# Tuning a minibinder against a DUF4439 protein

Target, a DUF4439 domain-containing protein from Micrococcales: MPTFEDPIADADELGQAARGLAYATRHIESPQDTYEVLGSLHQALSGVQQSLRQLSAWHARHAQFAATDDGNREAGQEHAVKASAWLTIAASSTEEVLQVVMKAQSENGRIAWQPDRHITTSPSTLTALPEALSQREAALNPDPPASSSDTTGRSGLSR

Starting binder, 65 residues: SESLLSESKLRTAMDLLEVLEAILENNGGKGDSEKAERIINIFKEVMSEYGFSDEQIDEVMSFLN

Predicted structure:
């Protein structure tokens, strides 16, 4: 559960959720879920990008207060400035990732996932397939809604 | 070698310039040429380590003036 106030706790929960997603995407059983997963991943990366920008700006603003453990203020300021520069690069690199993930999601949204032929559940596959495409296109049509994904229960586990 | 290796490198360079200018303005680096030179050299070092060529770094830094 996000705290919105404790960046250490929130960063830890993000890391645990990312690990869980990395495992869950190895065993996707419902192909229809992939569109929403890509959308949620894009949203998570956008939040990471914003955090990187804010951390960069924070180091830039606080560089004059930095020192090393042995009290070297010039070296500490240089570390803070360098950290700010690297965090800017990280945020800029994340923008490219966001753009490419969005392209992948756009292609994904045009896929009509075929039923497994070895799992013959019904001869009505022809009618189900066009309907599934219509429902997906309707979900893509307007503004992408902020979905009510259930992400409870996995955050806060110790690692 | 290439004038524009990629659009992502150009975007990175422009973002770095924006942050560099903010640091120089807010920390008084523009009024202290020695401090400004140290900050600029830090950014050049980071750009070089990231993969910008010396020519690309010089071109990017020319926008500070």
């Amino acid at each position: 559960m996000p705290t919105f106030e404790d960046p250490i706790a929130d960063a830890d929960e993000l890391g645990q959720a990312a690990r869980g997603l990395a495992y869950a995407t190895r065993h996707i059983e419902s192909p229809q879920d992939t569109y929403e997963v890509l959308g949620s991943l894009h949203q998570a990366l956008s939040g990471v990008q914003q955090s990187l920008r804010q951390l960069s700006a924070w180091h830039a603003r606080h560089a004059q207060f930095a020192a090393t453990d042995d009290g070297n203020r010039e070296a500490g300021q240089e570390h803070a400035v360098k950290a700010s520069a690297w965090l800017t690069i990280a945020a800029s690199s994340t923008e490219e990732v966001l753009q490419v993930v969005m392209k992948a999601q756009s292609e994904n949204g045009r896929i009509a996932w075929q039923p497994d032929r070895h799992i013959t559940t019904s001869p009505s596959t022809l009618t189900a397939l066009p309907e599934a495409l219509s429902q997906r296109e309707a979900a893509l049509n307007p503004d992408p809604p902020a979905s009510s994904s259930d992400t409870t229960g996995r955050s806060g586990l110790s690692r | 070698s290439e004038s524009l290796l990629s659009e992502s490198k150009l975007r990175t360079a422009m973002d770095l310039l924006e942050v560099l200018e903010a640091i120089l303005e807010n920390n008084g680096g523009k009024g202290d040429s020695e401090k400004a030179e140290r900050i600029i050299n830090i950014f050049k070092e980071v750009m070089s380590e990231y993969g910008f060529s010396d020519e690309q770094i010089d071109e990017v830094m020319s926008f500070l003036n």

The site lay on the target's helices, where A85, W86, T88 and I89 formed a largely nonpolar patch. V81 and A60 extended it on one side, S92 and S93 on the other, and E74, E78, K82, E95 and E96 supplied charge. The binder approached with its first two helices.

All structures, and all verdicts on binding, came from computation rather than measurement. Each round mutated the best design so far, the incumbent, and mutations were carried forward only if the variant displaced it.

## 1. T12→N and V46→T

Binder T12 packed on target I89 and S92 and hydrogen-bonded to S92, while V46 rested on target K82, A85 and W86. For this pair, predicted binding went down sharply. N12 kept the hydrogen bonds but lost the packing, and T46 lost K82. Both mutations added polarity beside the nonpolar patch, which may have been costly.

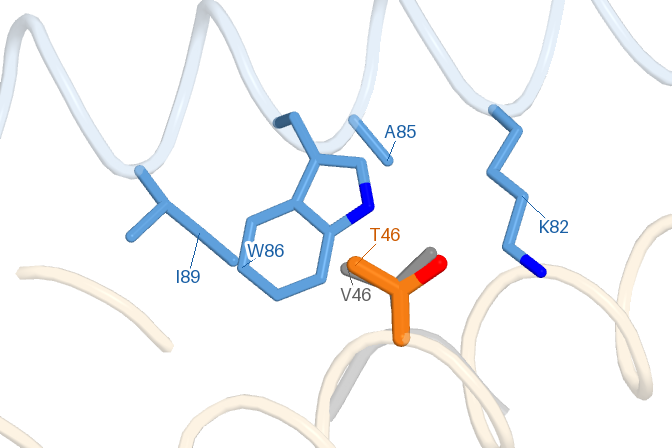
V46→T beside target K82, A85, W86 and I89, with the old side chain gray, the new one orange and target residues blue. Dashes in these pictures mark polar contacts in a single prediction; some don't hold up in repeat predictions, and the text doesn't count them.

## 2. S8→T and Y50→H

Binder S8 hydrogen-bonded to target E96, and Y50 packed on target W86 and I89 while bonding to S93. The mutations likely left complex formation about unaffected, and the incumbent stayed. T8 kept its bond and added packing on E96. H50 lost the S93 bond but still covered W86 and I89, suggesting that ring packing mattered more than the hydroxyl.

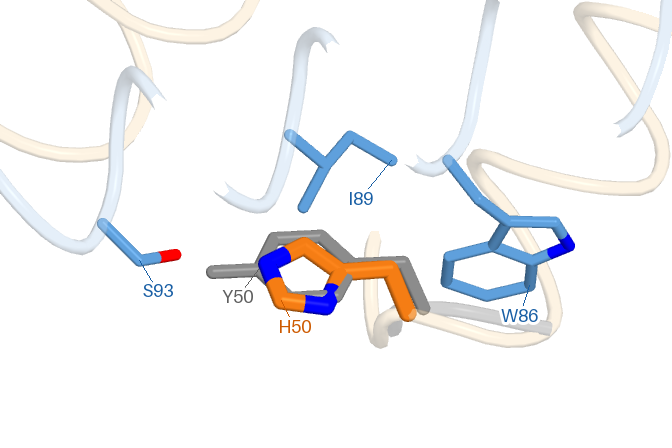
Y50→H with target W86, I89 and S93.

## 3. E49→L and Y50→F

Binder E49 and Y50 both leaned on target W86, with Y50 also reaching I89 and S93. The binder bearing these mutations underperformed the incumbent in the prediction. Both new residues kept their packing, but the S93 bond disappeared, as did binder V46's contact with target K82. Round 2 had tolerated losing that bond, so the contacts offered no clear explanation.

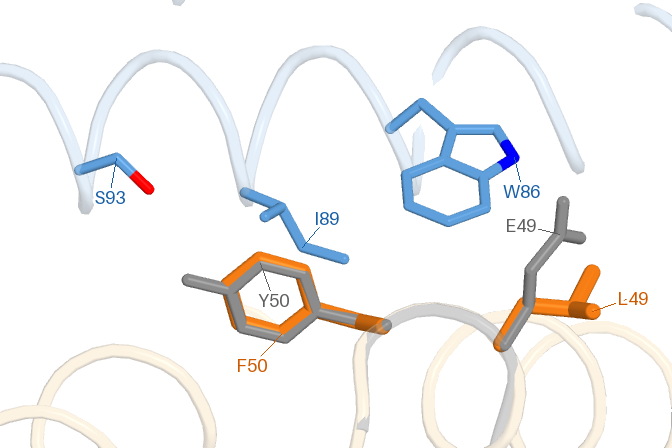
Y50→F and E49→L near target W86, I89 and S93.

## 4. R11→K and I23→T

Binder R11 lay against target E95, and I23 against target A60 and V81. Basically, the pair pushed predicted binding nowhere, and neither was kept. K11 only grazed target S92, and T23 retained V81 alone. Meanwhile, binder N26 reached target R61 and N27 bonded to the backbone of target Q64, perhaps offsetting the losses.

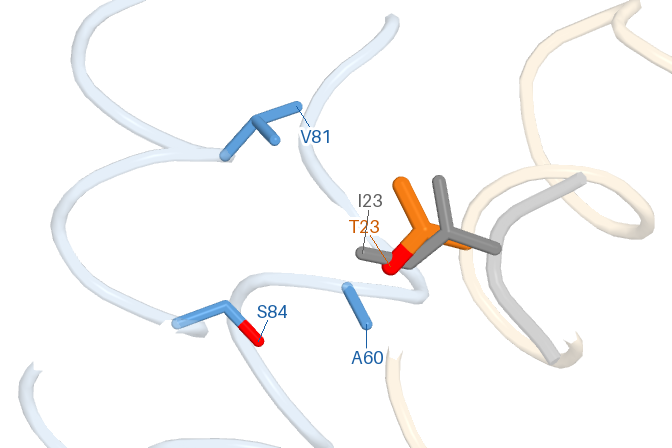
I23→T with target A60, V81 and S84.

## 5. R11→Y, L16→V and E45→T

Binder R11 touched target E95, L16 spanned target A85, T88 and I89, and E45 formed a salt bridge with target K82. The model suggested that these mutations hindered recognition of the target. Y11 scarcely reached the surface, V16 held only I89, and T45 had no stable partner. Shorter side chains plausibly cost both central packing and a charge pair.

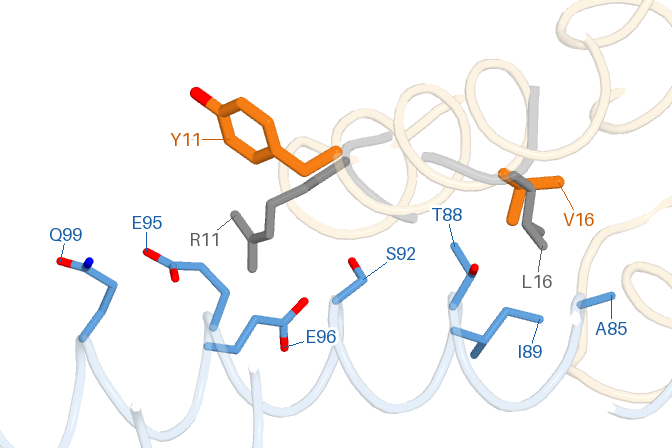
L16→V and R11→Y among target A85, T88, I89, S92, E95 and E96.

## 6. T12→D, D15→L and Y50→V

Binder T12 and D15 both hydrogen-bonded to target S92, and Y50 covered target W86 and I89. Here computed binding fell steeply. D12 still bonded to S92, but L15 could only pack against it. V50 kept its nonpolar partners and lost target S93. Burying a carboxylate beside I89, or shrinking the ring, may have outweighed a new salt bridge from binder R11 to target E96.

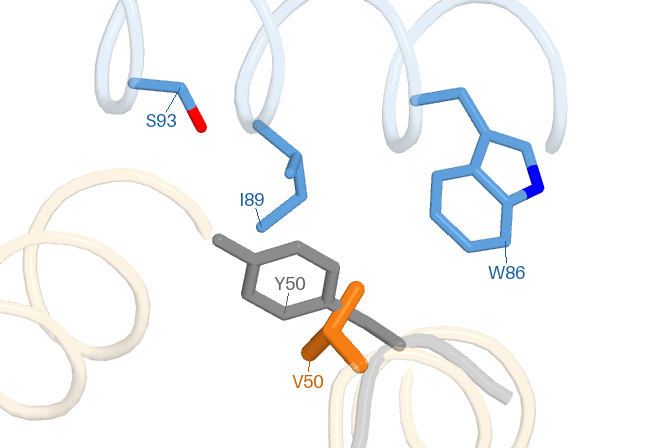
Y50→V facing target W86, I89 and S93.

## 7. N27→L and V46→M

Binder N27 bonded to the backbone of target A60, and V46 sat on target K82, A85 and W86. These mutations likely disfavored complex formation. L27 traded the bond for packing on target A63, Q64 and Q77. M46 kept valine's partners, but neighboring E45 lost its salt bridge and binder I42 left target V81. The longer methionine may have unsettled the second helix.

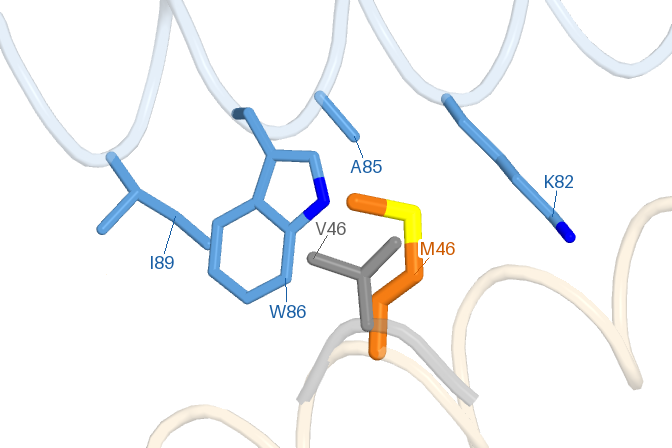
V46→M against target K82, A85 and W86.

## 8. I23→V and F43→N

Binder I23 contacted target A60 and V81, while F43 covered target V81 and A85. This variant was predicted to trail the incumbent. V23 retained both partners, whereas N43 merely brushed A85. Replacing a large nonpolar ring with a small amide seemed the likelier cause, though it was not tested alone.

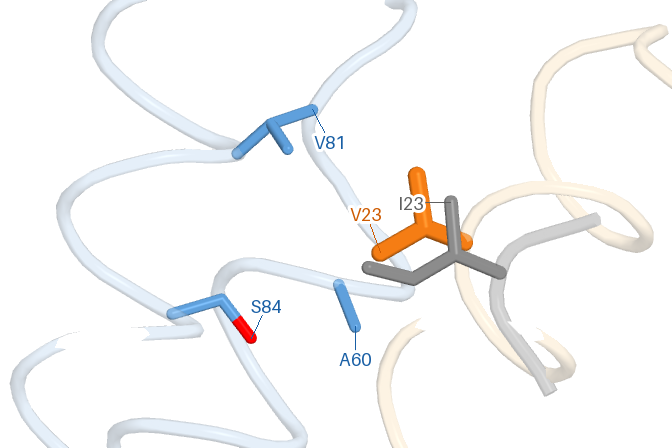
I23→V beside target A60, V81 and S84.

## 9. S8→H, N27→V and R38→H

Three polar links were involved: binder S8 to target E96, N27 to the target's A60 backbone, and R38's salt bridge to target E74. In short, the trio pushed modelled binding downward. H8 packed on target S93 and E96 without bonding, V27 had no lasting contact, and H38 barely reached target E78. The added packing apparently could not replace those links.

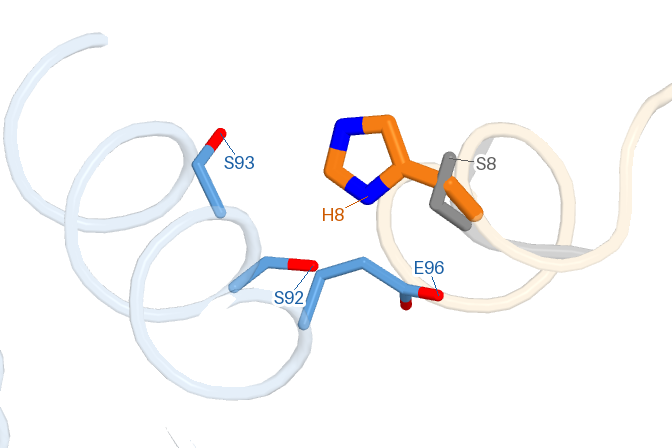
S8→H near target S92, S93 and E96.

## 10. R38→Y, V46→W and E49→L

Binder R38 paired with target E74, while V46 and E49 shared target W86. The model suggested that these mutations severely hindered recognition. No reliable bound arrangement emerged, so the new contacts were unknown. Tryptophan may have been too bulky for valine's place, and tyrosine could not supply arginine's charge.

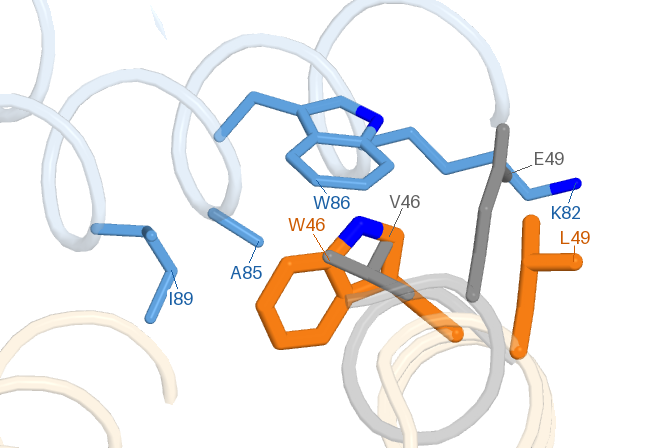
V46→W and E49→L with target K82, A85, W86 and I89.

## 11. T12→R and L16→V

Binder T12 and L16 shared target I89, with T12 also bonding to S92 and L16 reaching A85 and T88. Predicted binding went down. R12 left I89 but bonded to target S93 and formed a salt bridge with E96. As in round 5, V16 lost A85, and binder F43 now also lost target V81. The new polar contacts probably could not repay the thinner central packing.

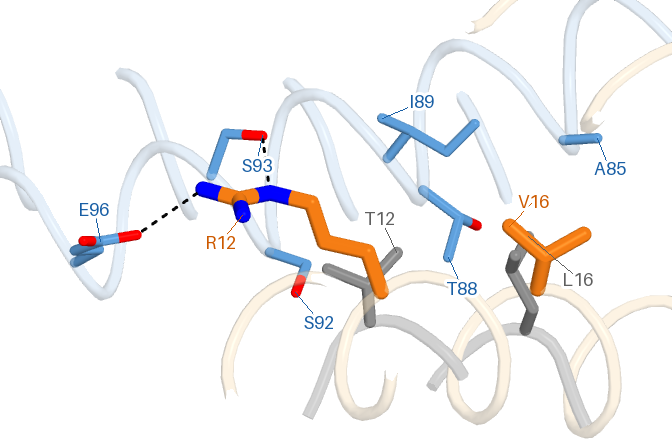
T12→R and L16→V among target A85, T88, I89, S92, S93 and E96.

## 12. L16→I, F43→W and E49→M

Binder L16 and F43 met over target A85, and E49 lay on target W86. These mutations likely disfavored complex formation, by a wide margin. I16 only skimmed target T88, W43 exchanged target V81 for T88, and M49 kept W86. All three were hydrophobic, so shape was the probable problem: isoleucine branches closer to the backbone than leucine, and tryptophan needs more room than phenylalanine.

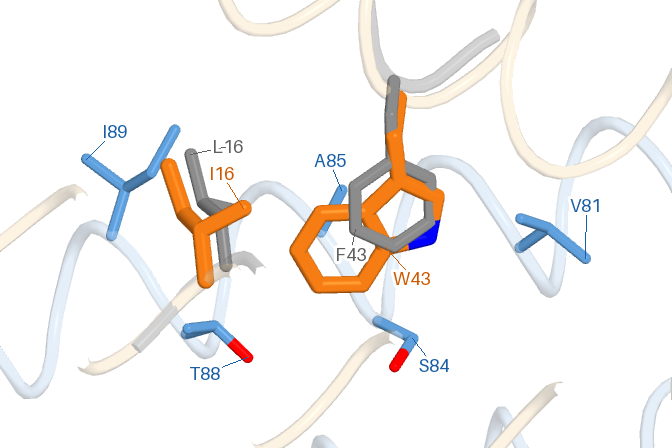
F43→W and L16→I over target V81, A85, T88 and I89.

## 13. E45→Y, V46→E and Y50→M

Binder E45 paired with target K82, while V46 and Y50 flanked target W86. The binder bearing these mutations fell far behind the incumbent computationally. It could not be placed on the target with confidence. Pressing a charge against A85 and W86 was a plausible cause, alongside removing the salt bridge and the ring.

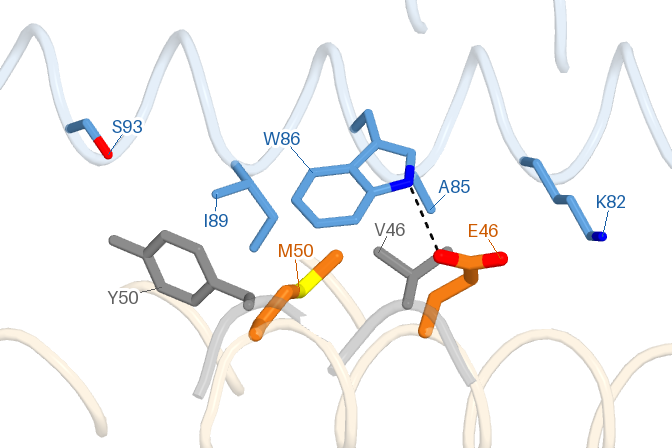
V46→E and Y50→M with target K82, A85, W86, I89 and S93.

## 14. I23→Y and R38→L

Binder I23 rested on target A60 and V81, and R38 bridged to target E74. Together, the mutations pushed predicted binding downward. Y23 kept both partners, but L38 made only glancing contact with target E74 and E78. Leucine offers nothing to acidic neighbors, so the missing charge was one suspect, and tyrosine's bulk another.

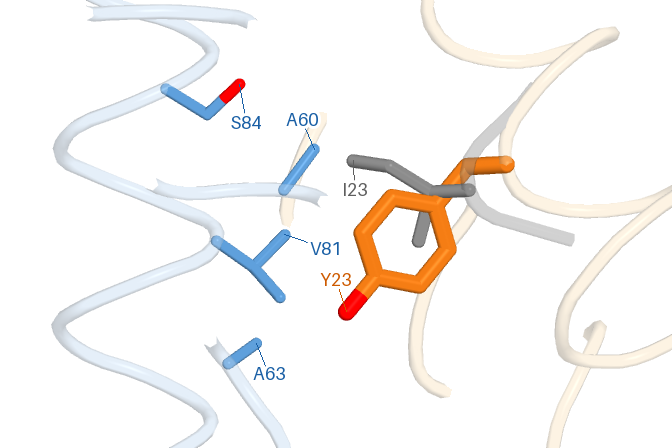
I23→Y near target A60, A63, V81 and S84.

## 15. V19→L, E49→L and Y50→W

Binder V19 touched target T88, E49 touched target W86, and Y50 reached W86, I89 and S93. The model suggested little effect on recognition, and the incumbent stood. L19 shifted to target S84, L49 kept W86, and W50 covered W86 and I89 without the S93 bond. E49→L was evidently tolerable in this company, which cautioned against blaming it alone for rounds 3 and 10.

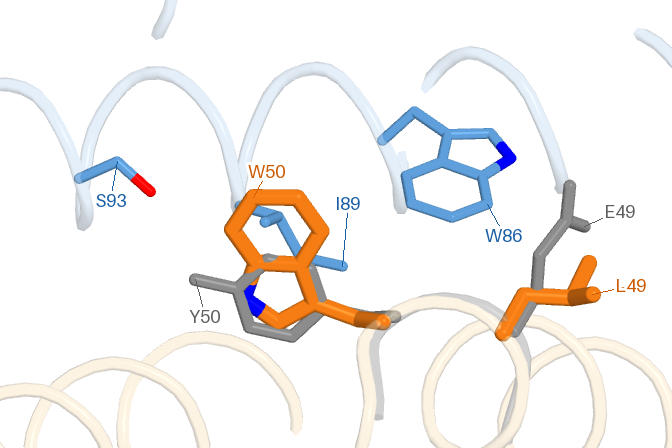
Y50→W and E49→L beside target W86, I89 and S93.

## 16. V19→T and N26→Y

Binder V19 packed on target T88, while N26 had no consistent partner. Predicted binding went up, and this variant became the incumbent. T19 hydrogen-bonded to T88 and packed on target S84. Y26 lay against target R61 and made a backbone hydrogen bond with Q64, whose backbone binder N27 also engaged, although binder D15 lost its bond to target S92. A hydroxyl suited to polar neighbors and a ring extending the interface could both have helped.

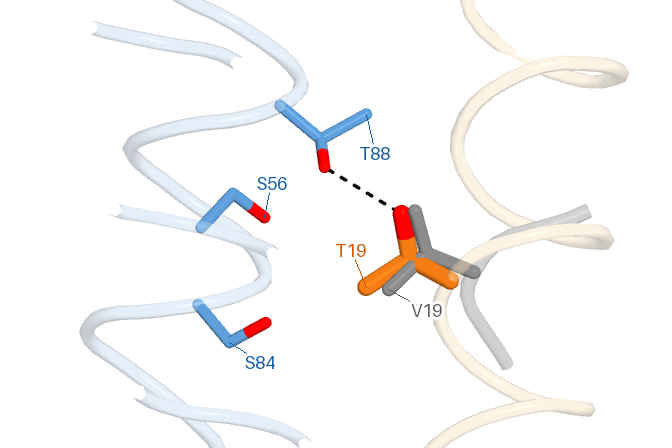
V19→T with target S56, S84 and T88.

## 17. T12→I, I23→T and R38→K

In the new incumbent, binder T12 packed on target I89 and S92 and bonded to S92. I23 touched target A60 and V81, and R38 now barely reached target E74. The three mutations likely favored complex formation, and all were carried forward. K38 restored the E74 salt bridge, binder D15 regained its S92 bond, and T19 added packing on target T88. I12 made only light contacts and T23 kept just V81, so the gain may have come from the recovered interactions.

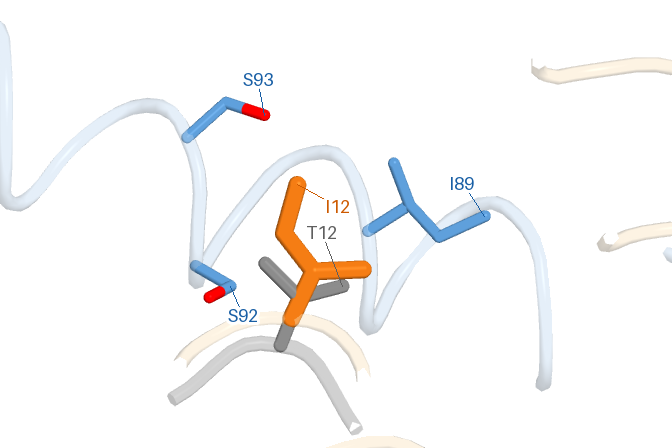
T12→I near target I89, S92 and S93.

## 18. S8→T and F63→M

Binder S8 now hardly touched target E96, and F63, on the third helix, had no regular target contact. The variant was predicted to perform like the incumbent and was not kept. T8 bonded to and packed on E96, binder R11 gained a salt bridge there, and M63 remained uninvolved. Exposed polar contacts compete with water, which may explain why they added little.

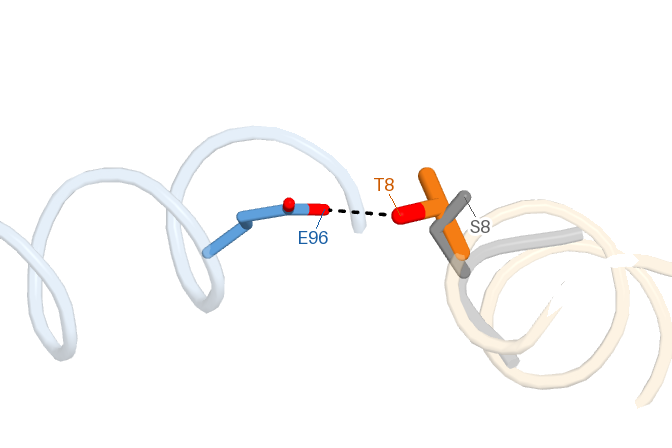
S8→T beside target E96.

## What the target wants from a binder

The best design came from round 17 and carried T12→I, V19→T, I23→T, N26→Y and R38→K. It was predicted to bind far better than the start, with a confidently modelled interface.

Final binder: SESLLSESKLRIAMDLLETLEATLEYNGGKGDSEKAEKIINIFKEVMSEYGFSDEQIDEVMSFLN

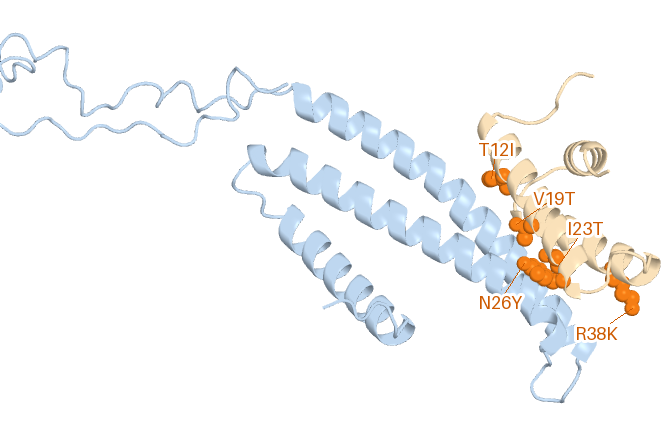
The final complex, with the target pale blue, the binder pale orange and the side chains that differ from the start as orange spheres.

The predictions favored a closely fitted nonpolar center, with binder L16, I42, F43 and V46 covering the target from V81 to I89. Every variant that changed position 16, 43 or 46 fared worse, though always with accompanying mutations. Position 50 seemed to suit a ring against target W86 and I89: histidine and tryptophan were tolerated alongside their companion mutations, although the phenylalanine variant declined.

Around that center, the predictions favored complementary partners: binder D15 for target S92, T19 for T88, Y26 for R61, N27 for the A60 and Q64 backbone, K38 for E74, and E45 for K82. Position 12 did well as threonine or isoleucine, while positions 8, 11, 23 and 49 allowed some variation.

The changes to avoid, by these predictions, were polar or bulky replacements in the center, asparagine or a charge at position 12, and loss of the positive charge at 38. Because mutations were always tested together, these preferences remained inferences.